The target is an XRE family transcriptional regulator from Chromobacterium.

Target sequence: MKLNTMTAQERKALAEAAGTDHVYLYQCGAGLRKPSPDLCRRIVKADPRFLLSDLRPDIWDANTSVAVSSNDECMNSEVQS

Starting nanobody binder, numbered sequentially along its chain: QVQLQESGGGLVQPGGSLRLSCAASGSISNIYLNGWYRQTPGNQRELVATISMNGYEDYADSLKGRFTISRENAENTVYLQMNSLKPEDTAIYYCKYIIFDSSGGLPTYWGQGTQVTVSS

Computed backbone of the complex, before any changes:
Amino acid sequence: MKLNTMTAQERKALAEAAGTDHVYLYQCGAGLRKPSPDLCRRIVKADPRFLLSDLRPDIWDANTSVAVSSNDECMNSEVQS
Amino acid sequence: QVQLQESGGGLVQPGGSLRLSCAASGSISNIYLNGWYRQTPGNQRELVATISMNGYEDYADSLKGRFTISRENAENTVYLQMNSLKPEDTAIYYCKYIIFDSSGGLPTYWGQGTQVTVSS
């Protein structure tokens, strides 16, 4: 999920759930601001359709997402930081 | 389509507790967010607490530790437990639901409000 694909209604709902301002979220989605690491964590906690790597790819790469073994067990060999 | 009914308000002494309830009726799909707000005459409605679709809770800074939001999904009911009440908590309390609709929107529904009065 990306901030820049949200409607105004969706941004207002997310801002409320994450304890932030909807104008600030608009500015983050437009590339005018970068959400802080703390805000990114609150967004993901409030709306699990977001990934930390989608919000700040300069801080979290896609490999910092929780690795999910959907088949057998192969553990931990894919987890990279 | 969705109607909200708040209950549990009333008169309480300072230091007391109240538990507000807000039950939703009608056809209701997945809930995106529940919230509680309050308003005094002549002022804007202010946020008290929210609970997200996966249970993440957020509170107004001044109320953290005294108020607790919770949700009973089986009954489509959200609660606000208010402890250590002070005269400045006197307000009309409104519940809010934000719900996923079938057209991909997030419509907002408000309750009628319930009066909480903390008299010194």
């Amino acid at each position: 999920m990306k901030l820049n694909t949200m409607t105004a209604q969706e941004r207002k709902a997310l801002a409320e759930a994450a304890g932030t301002d909807h104008v600030y979220l608009y500015q983050c989605g437009a590339g005018l601001r970068k959400p802080s690491p703390d805000l990114c964590r609150r967004i993901v906690k409030a709306d699990p359709r977001f990934l930390l790597s989608d919000l700040r790819p300069d801080i979290w790469d896609a490999n910092t997402s929780v690795a999910v073994s959907s088949n057998d067990e192969c553990m931990n060999s894919e987890v990279q930081s | 389509q969705v109607q909200l009914q708040e209950s549990g308000g009333g008169l309480v002494q300072p230091g007391g507790s109240l538990r507000l309830s807000c039950a939703a009726s009608g056809s209701i799909s997945n809930i995106y967010l529940n919230g509680w707000y309050r308003q005094t005459p002549g002022n804007q409605r202010e946020l008290v607490a929210t609970i997200s679709m996966n249970g993440y809770e957020d509170y107004a800074d001044s109320l953290k530790g005294r108020f607790t939001i919770s949700r009973e999904n089986a009954e489509n009911t959200v609660y606000l437990q208010m402890n250590s009440l002070k005269p400045e908590d006197t307000a009309i309390y409104y519940c809010k639901y934000i719900i996923f609709d079938s057209s991909g929107g997030l419509p907002t529904y408000w309750g009628q409000g319930t009066q909480v009065t903390v008299s010194s």

Every structure and binding outcome here comes from prediction, and none has been measured.

## Trial 1: L33F

If you tried L33F in the binder, what would you expect of predicted binding? A decline. In CDR1, Phe33 rests against the target's helical Glu16 and Ala17, just as Leu33 does. Elsewhere, binder Ser52 gains a hydrogen bond to the target's Lys45 backbone, Tyr56 loses target Ala46, and Leu106 trades target Gln9 for Ala13. The larger ring may nudge the binder out of its fit. The starting design remains the current lead.

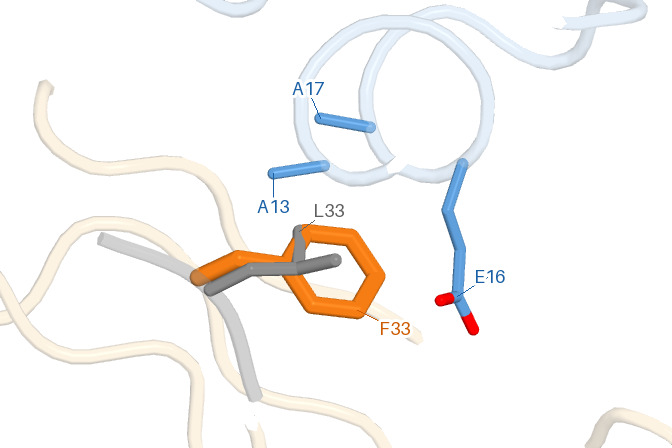
L33F beside target Ala13, Glu16 and Ala17, with the old side chain gray, the new one orange and target residues blue. Here and below, any dashes link polar atoms that lie close in one sampled model; some don't hold up in repeat predictions, and the text doesn't count them.

## Trial 2: N54G

Would N54G help or hurt the modelled interaction? Help. Asn54 in CDR2 lies against target Pro48, whereas Gly54 uses its backbone to hydrogen-bond with target Lys45 and the backbone of Ala46. Binder Tyr56 also reaches target Ala18. Shedding the side chain probably lets the loop settle against the end of this helix. N54G is carried forward.

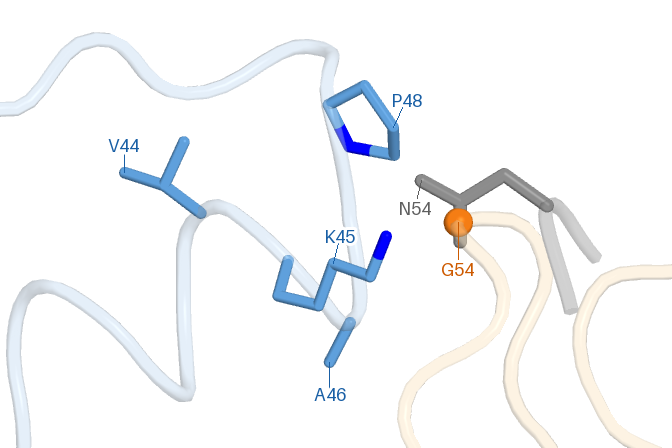
N54G with target Val44, Lys45, Ala46 and Pro48.

## Trial 3: N34M

Is the N34M variant predicted to be a weaker or stronger partner? Stronger, it appears. Neither asparagine nor methionine at this CDR1 position keeps a steady hold on the target, so contacts do not explain the gain. Methionine might pack better within the nanobody itself. N34M joins the current lead.

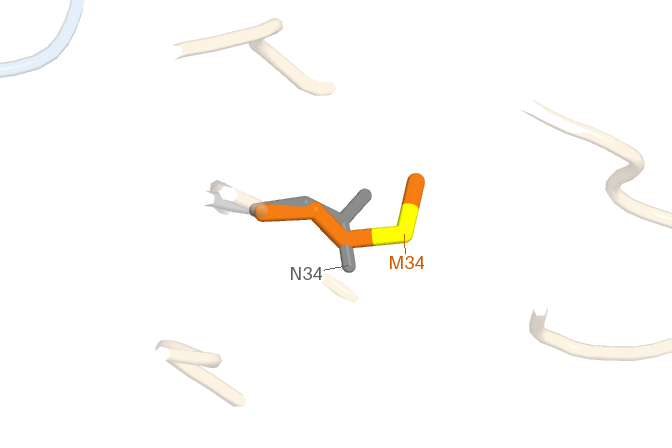
N34M, with no target residue near enough to draw.

## Trial 4: G54I

Is G54I a gain-of-affinity substitution in the model? No, predicted affinity falls sharply. Gly54 bonds backbone to backbone with target Ala46, but with isoleucine the binder finds no reliable placement. A branched side chain likely obstructs that close approach, so glycine stays.

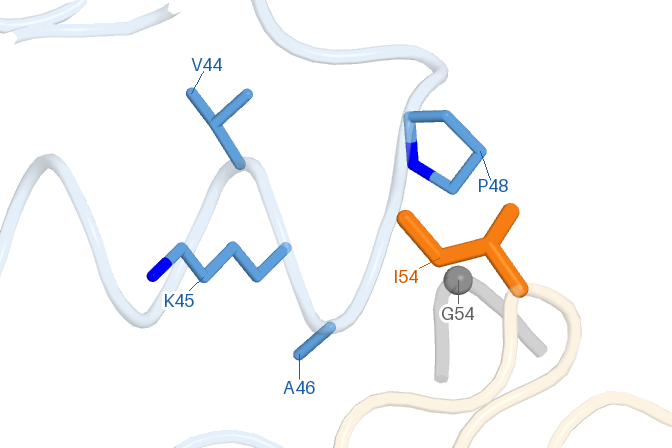
G54I with target Val44, Lys45, Ala46 and Pro48.

## Trial 5: G55W

Does G55W tend to improve or spoil computed binding? It seems to do neither. Gly55 in CDR2 only grazes target Lys45, and Trp55 makes no lasting contact. The large ring presumably points away from the interface. The current lead keeps Gly55.

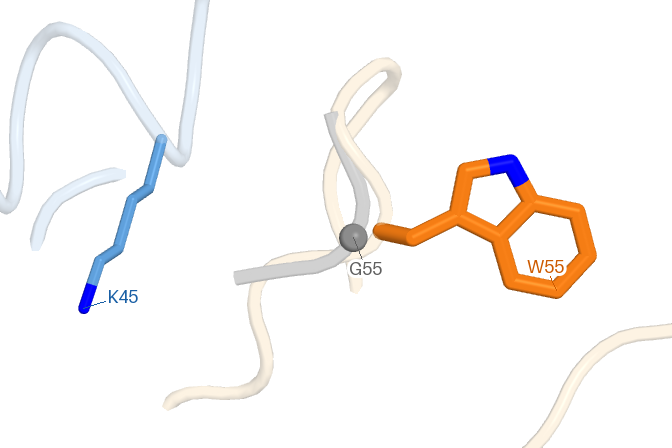
G55W near target Lys45.

## Trial 6: M53I

What would you anticipate for predicted binding with M53I? An improvement. Met53 in CDR2 leans on the target's loop residues Pro48 and Arg49, while Ile53 merely brushes Ala46, Asp47 and Pro48. Lighter contact does not itself explain the gain, though a shorter, stiffer side chain may help the binder's loop hold its shape. M53I is adopted.

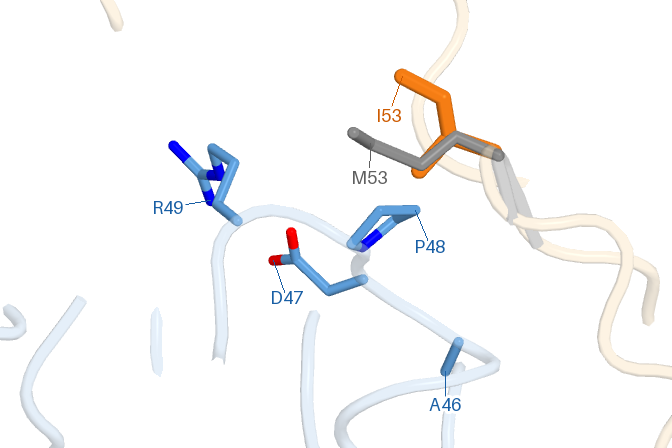
M53I with target Ala46, Asp47, Pro48 and Arg49.

## Trial 7: S52R

Would S52R help or hurt the predicted interaction? Hurt, and badly. Ser52 in CDR2 nestles against target Ala46 and hydrogen-bonds to its backbone. With arginine, no convincing complex emerges. The site probably needs a short polar group, which a long, charged side chain cannot replace. Ser52 stays.

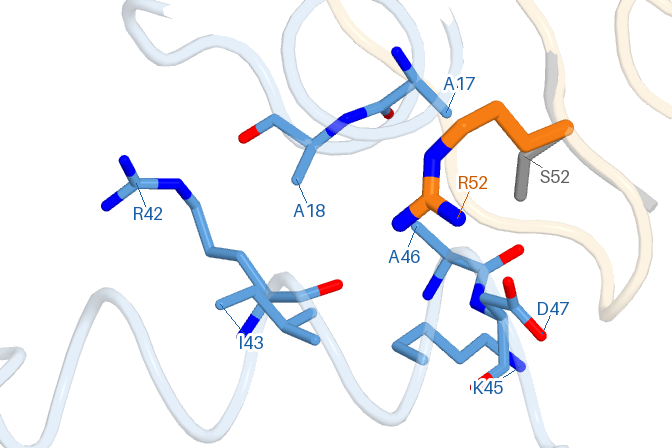
S52R laid onto the earlier design's pose, with target residues including Ala17, Ala18, Lys45 and Ala46.

## Trial 8: N30S

Is the N30S variant a weaker or stronger partner in the model? Apparently neither. Asn30 in CDR1 has no steady contact with the target, and nor does Ser30. Exchanging small polar residues away from the interface seems to matter little, and the current lead is unchanged.

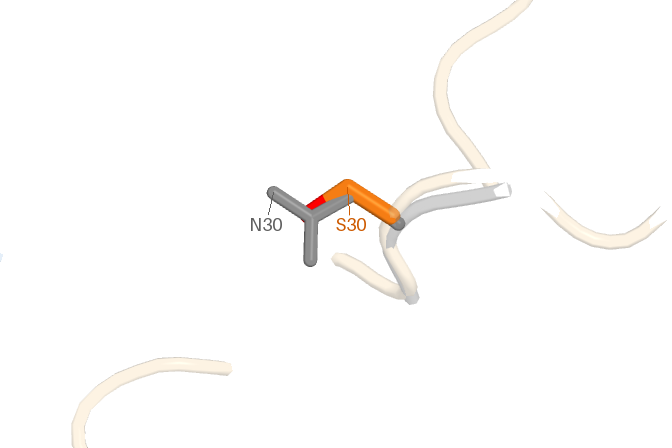
N30S, with no target residue close enough to show.

## Trial 9: G54P

Does G54P bring a gain in predicted affinity? No, it brings a large loss. Gly54's backbone bonds to target Lys45 and Ala46 give way to a complex that cannot be modelled with confidence. Proline lacks a backbone NH and restricts how the chain turns, either of which could undo this arrangement. Glycine is retained.

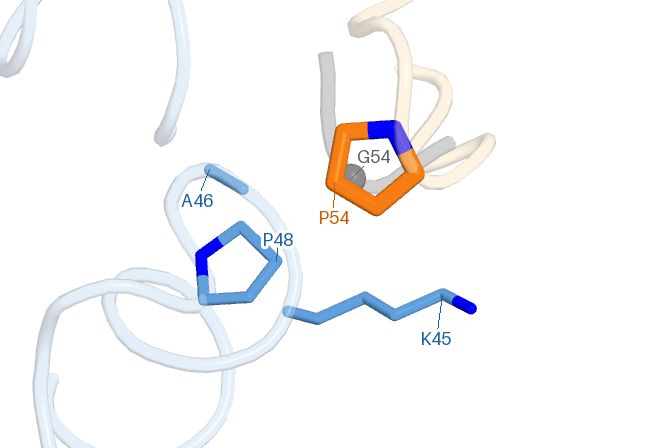
G54P laid onto the earlier design's pose, with target Lys45, Ala46 and Pro48.

## Trial 10: L33W

Can you tell whether L33W tends to improve or spoil modelled binding? It tends to spoil it severely. Leu33 fits against target Glu16 and Ala17, whereas the tryptophan variant has no dependable pose. Taken with phenylalanine's milder decline, this suggests that larger rings fit progressively worse against the helix. Leu33 stays.

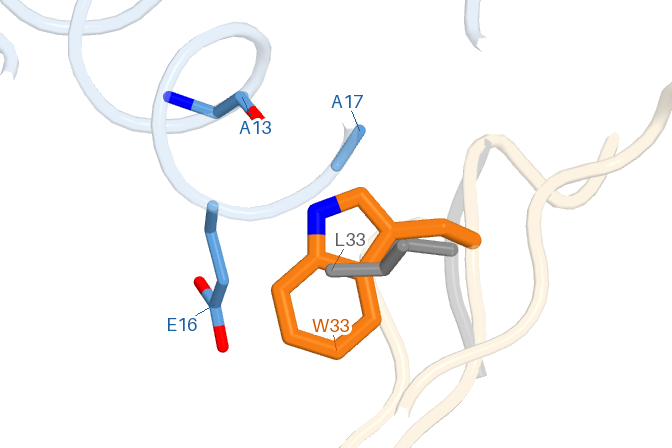
L33W laid onto the earlier design's pose, with target Ala13, Glu16 and Ala17.

## Trial 11: G54D

If you tried G54D, what would you expect of computed binding? A steep decline. Aspartate might seem a natural partner for target Lys45, but the binder loses the well-defined placement in which Gly54 bonds to Lys45 and Ala46. Any attraction is probably outweighed by crowding or by burying a charge near backbone carbonyls. The current lead stands.

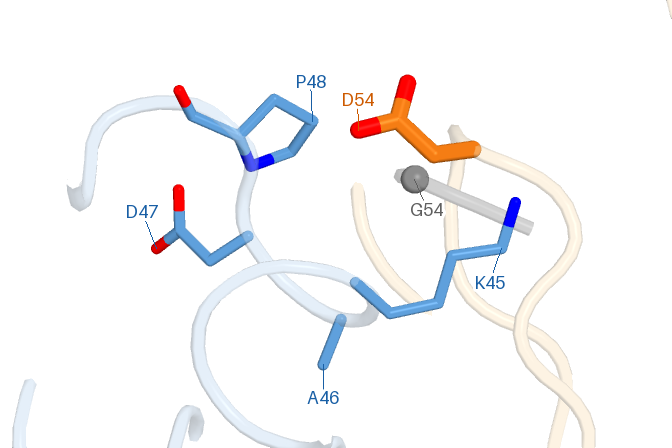
G54D laid onto the earlier design's pose, with target Lys45, Ala46, Asp47 and Pro48.

## Trial 12: G54R

Would G54R help or hurt the modelled interaction? Hurt, by a wide margin. In place of Gly54's hydrogen bonds to target Lys45 and Ala46, arginine yields no trustworthy pose. Since both charges, isoleucine and proline all fare badly, and glycine also outdoes asparagine, the likely requirement is minimal size or glycine's backbone freedom. Gly54 remains.

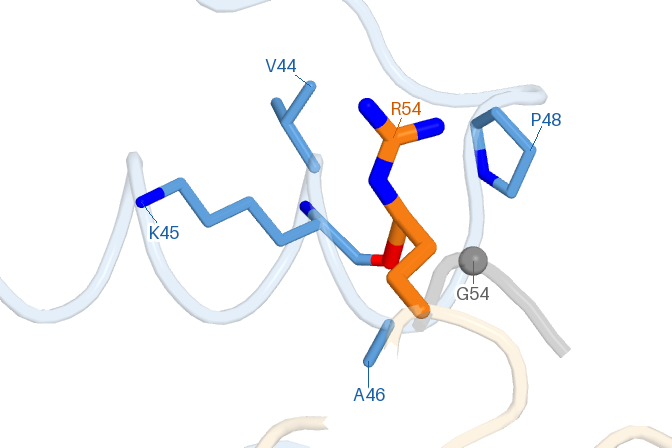
G54R with target Val44, Lys45, Ala46 and Pro48.

## Trial 13: P107L

Is the P107L variant expected to be a weaker or stronger partner? Weaker, it appears. Both residues at this CDR3 position only skim target Gln9. However, binder Leu106 stops packing against Gln9, and binder Lys96 against target Glu16. Proline's rigidity may hold the loop in position for these contacts, and Pro107 is kept.

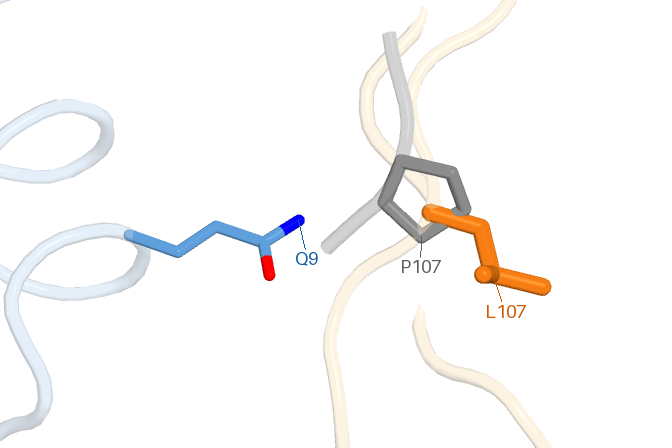
P107L near target Gln9.

## Trial 14: K96Y

Is K96Y a gain-of-affinity substitution in the predictions? No, modelled affinity drops greatly. Lys96 in CDR3 lies along target Glu16 and forms a salt bridge with it, while the tyrosine variant cannot be placed reliably. Losing the positive charge is a plausible cause, though the ring's bulk may contribute. Lys96 stays.

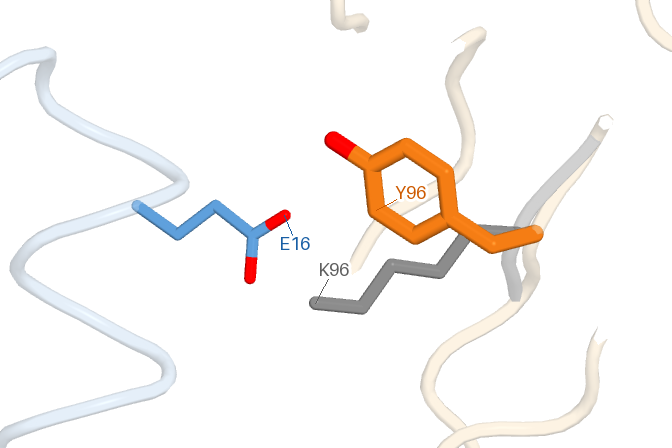
K96Y laid onto the earlier design's pose, with target Glu16.

## Trial 15: L106N

Does L106N tend to improve or spoil predicted binding? It spoils it considerably. Leu106 in CDR3 covers the target's helical Gln9 and Glu10, and its backbone hydrogen-bonds to Gln9. Asn106 keeps only a faint touch on Glu10, and binder Lys96 no longer packs against target Glu16. Leucine probably suits the nonpolar stems of these polar target residues better than a small amide does. It is retained.

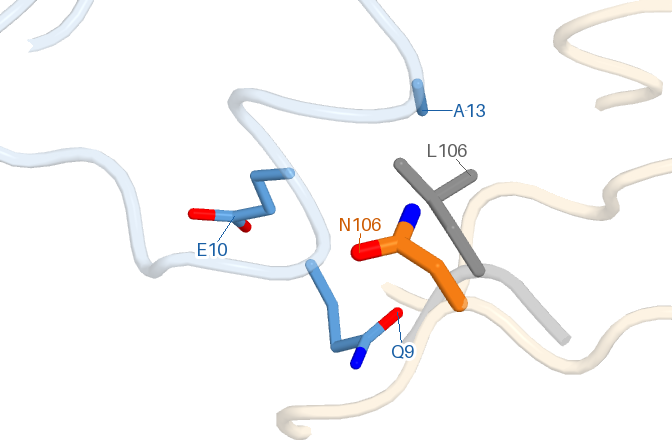
L106N with target Gln9, Glu10 and Ala13.

## Trial 16: S52G

What would you anticipate for modelled binding with S52G? A large decline. Ser52 touches target Ala46 and hydrogen-bonds to its backbone, but glycine leaves the binder without a credible pose. As arginine fares similarly, the site seems to need both serine's compactness and its hydroxyl, although glycine might also loosen the loop. Ser52 is kept.

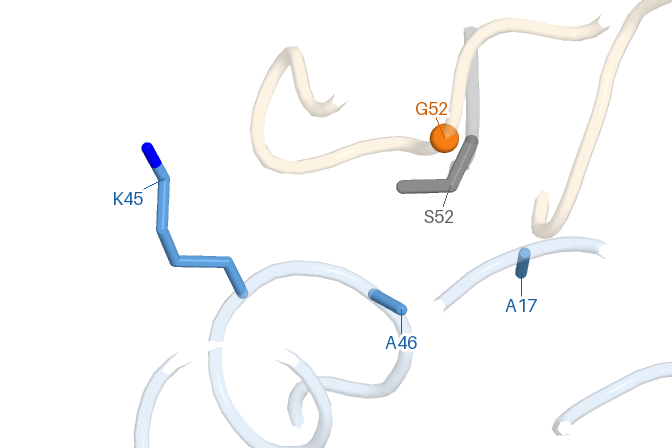
S52G with target Ala17, Lys45 and Ala46.

## The resulting design

The best design overall carries N34M/M53I/N54G. It is predicted to bind far better than the starting design, with a confidently modelled interface.

Final sequence: QVQLQESGGGLVQPGGSLRLSCAASGSISNIYLMGWYRQTPGNQRELVATISIGGYEDYADSLKGRFTISRENAENTVYLQMNSLKPEDTAIYYCKYIIFDSSGGLPTYWGQGTQVTVSS

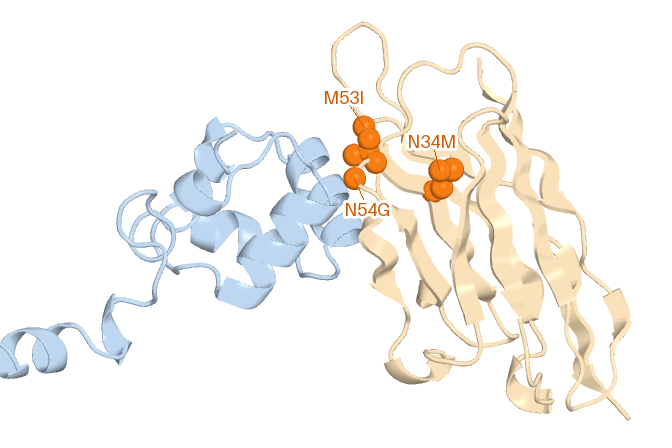
The final complex, with the target pale blue, the binder pale orange and side chains that differ from the start as orange spheres.

## What this target wants

Around the target's Lys45 and Ala46, the predictions favor a close-fitting CDR2, with a small hydroxyl side chain at binder position 52 and glycine at 54 for backbone hydrogen bonds. Isoleucine is preferred to methionine at 53, despite its light contact.

Along the target helix running through Gln9 to Ala17, they favor positively charged Lys96 opposite Glu16, aliphatic Leu33 against Glu16 and Ala17, and nonpolar Leu106 over Gln9 and Glu10, apparently braced by Pro107. Met34 helps without steady target contact, while positions 30 and 55 tolerate the substitutions tried.

Other binder residues share the modelled interface but are never varied. Tyr32 meets target Ala13, Leu14 and Asp47, Tyr37 hydrogen-bonds to Glu16, Tyr56 lies against Ala18, Arg42, Lys45 and Ala46, Ile98 touches Ala13, and Phe100 rests on Arg49.

The predictions argue against aromatic rings at binder position 33, arginine or glycine at 52, any of the side chains tried at 54, tyrosine at 96, asparagine at 106 and leucine at 107.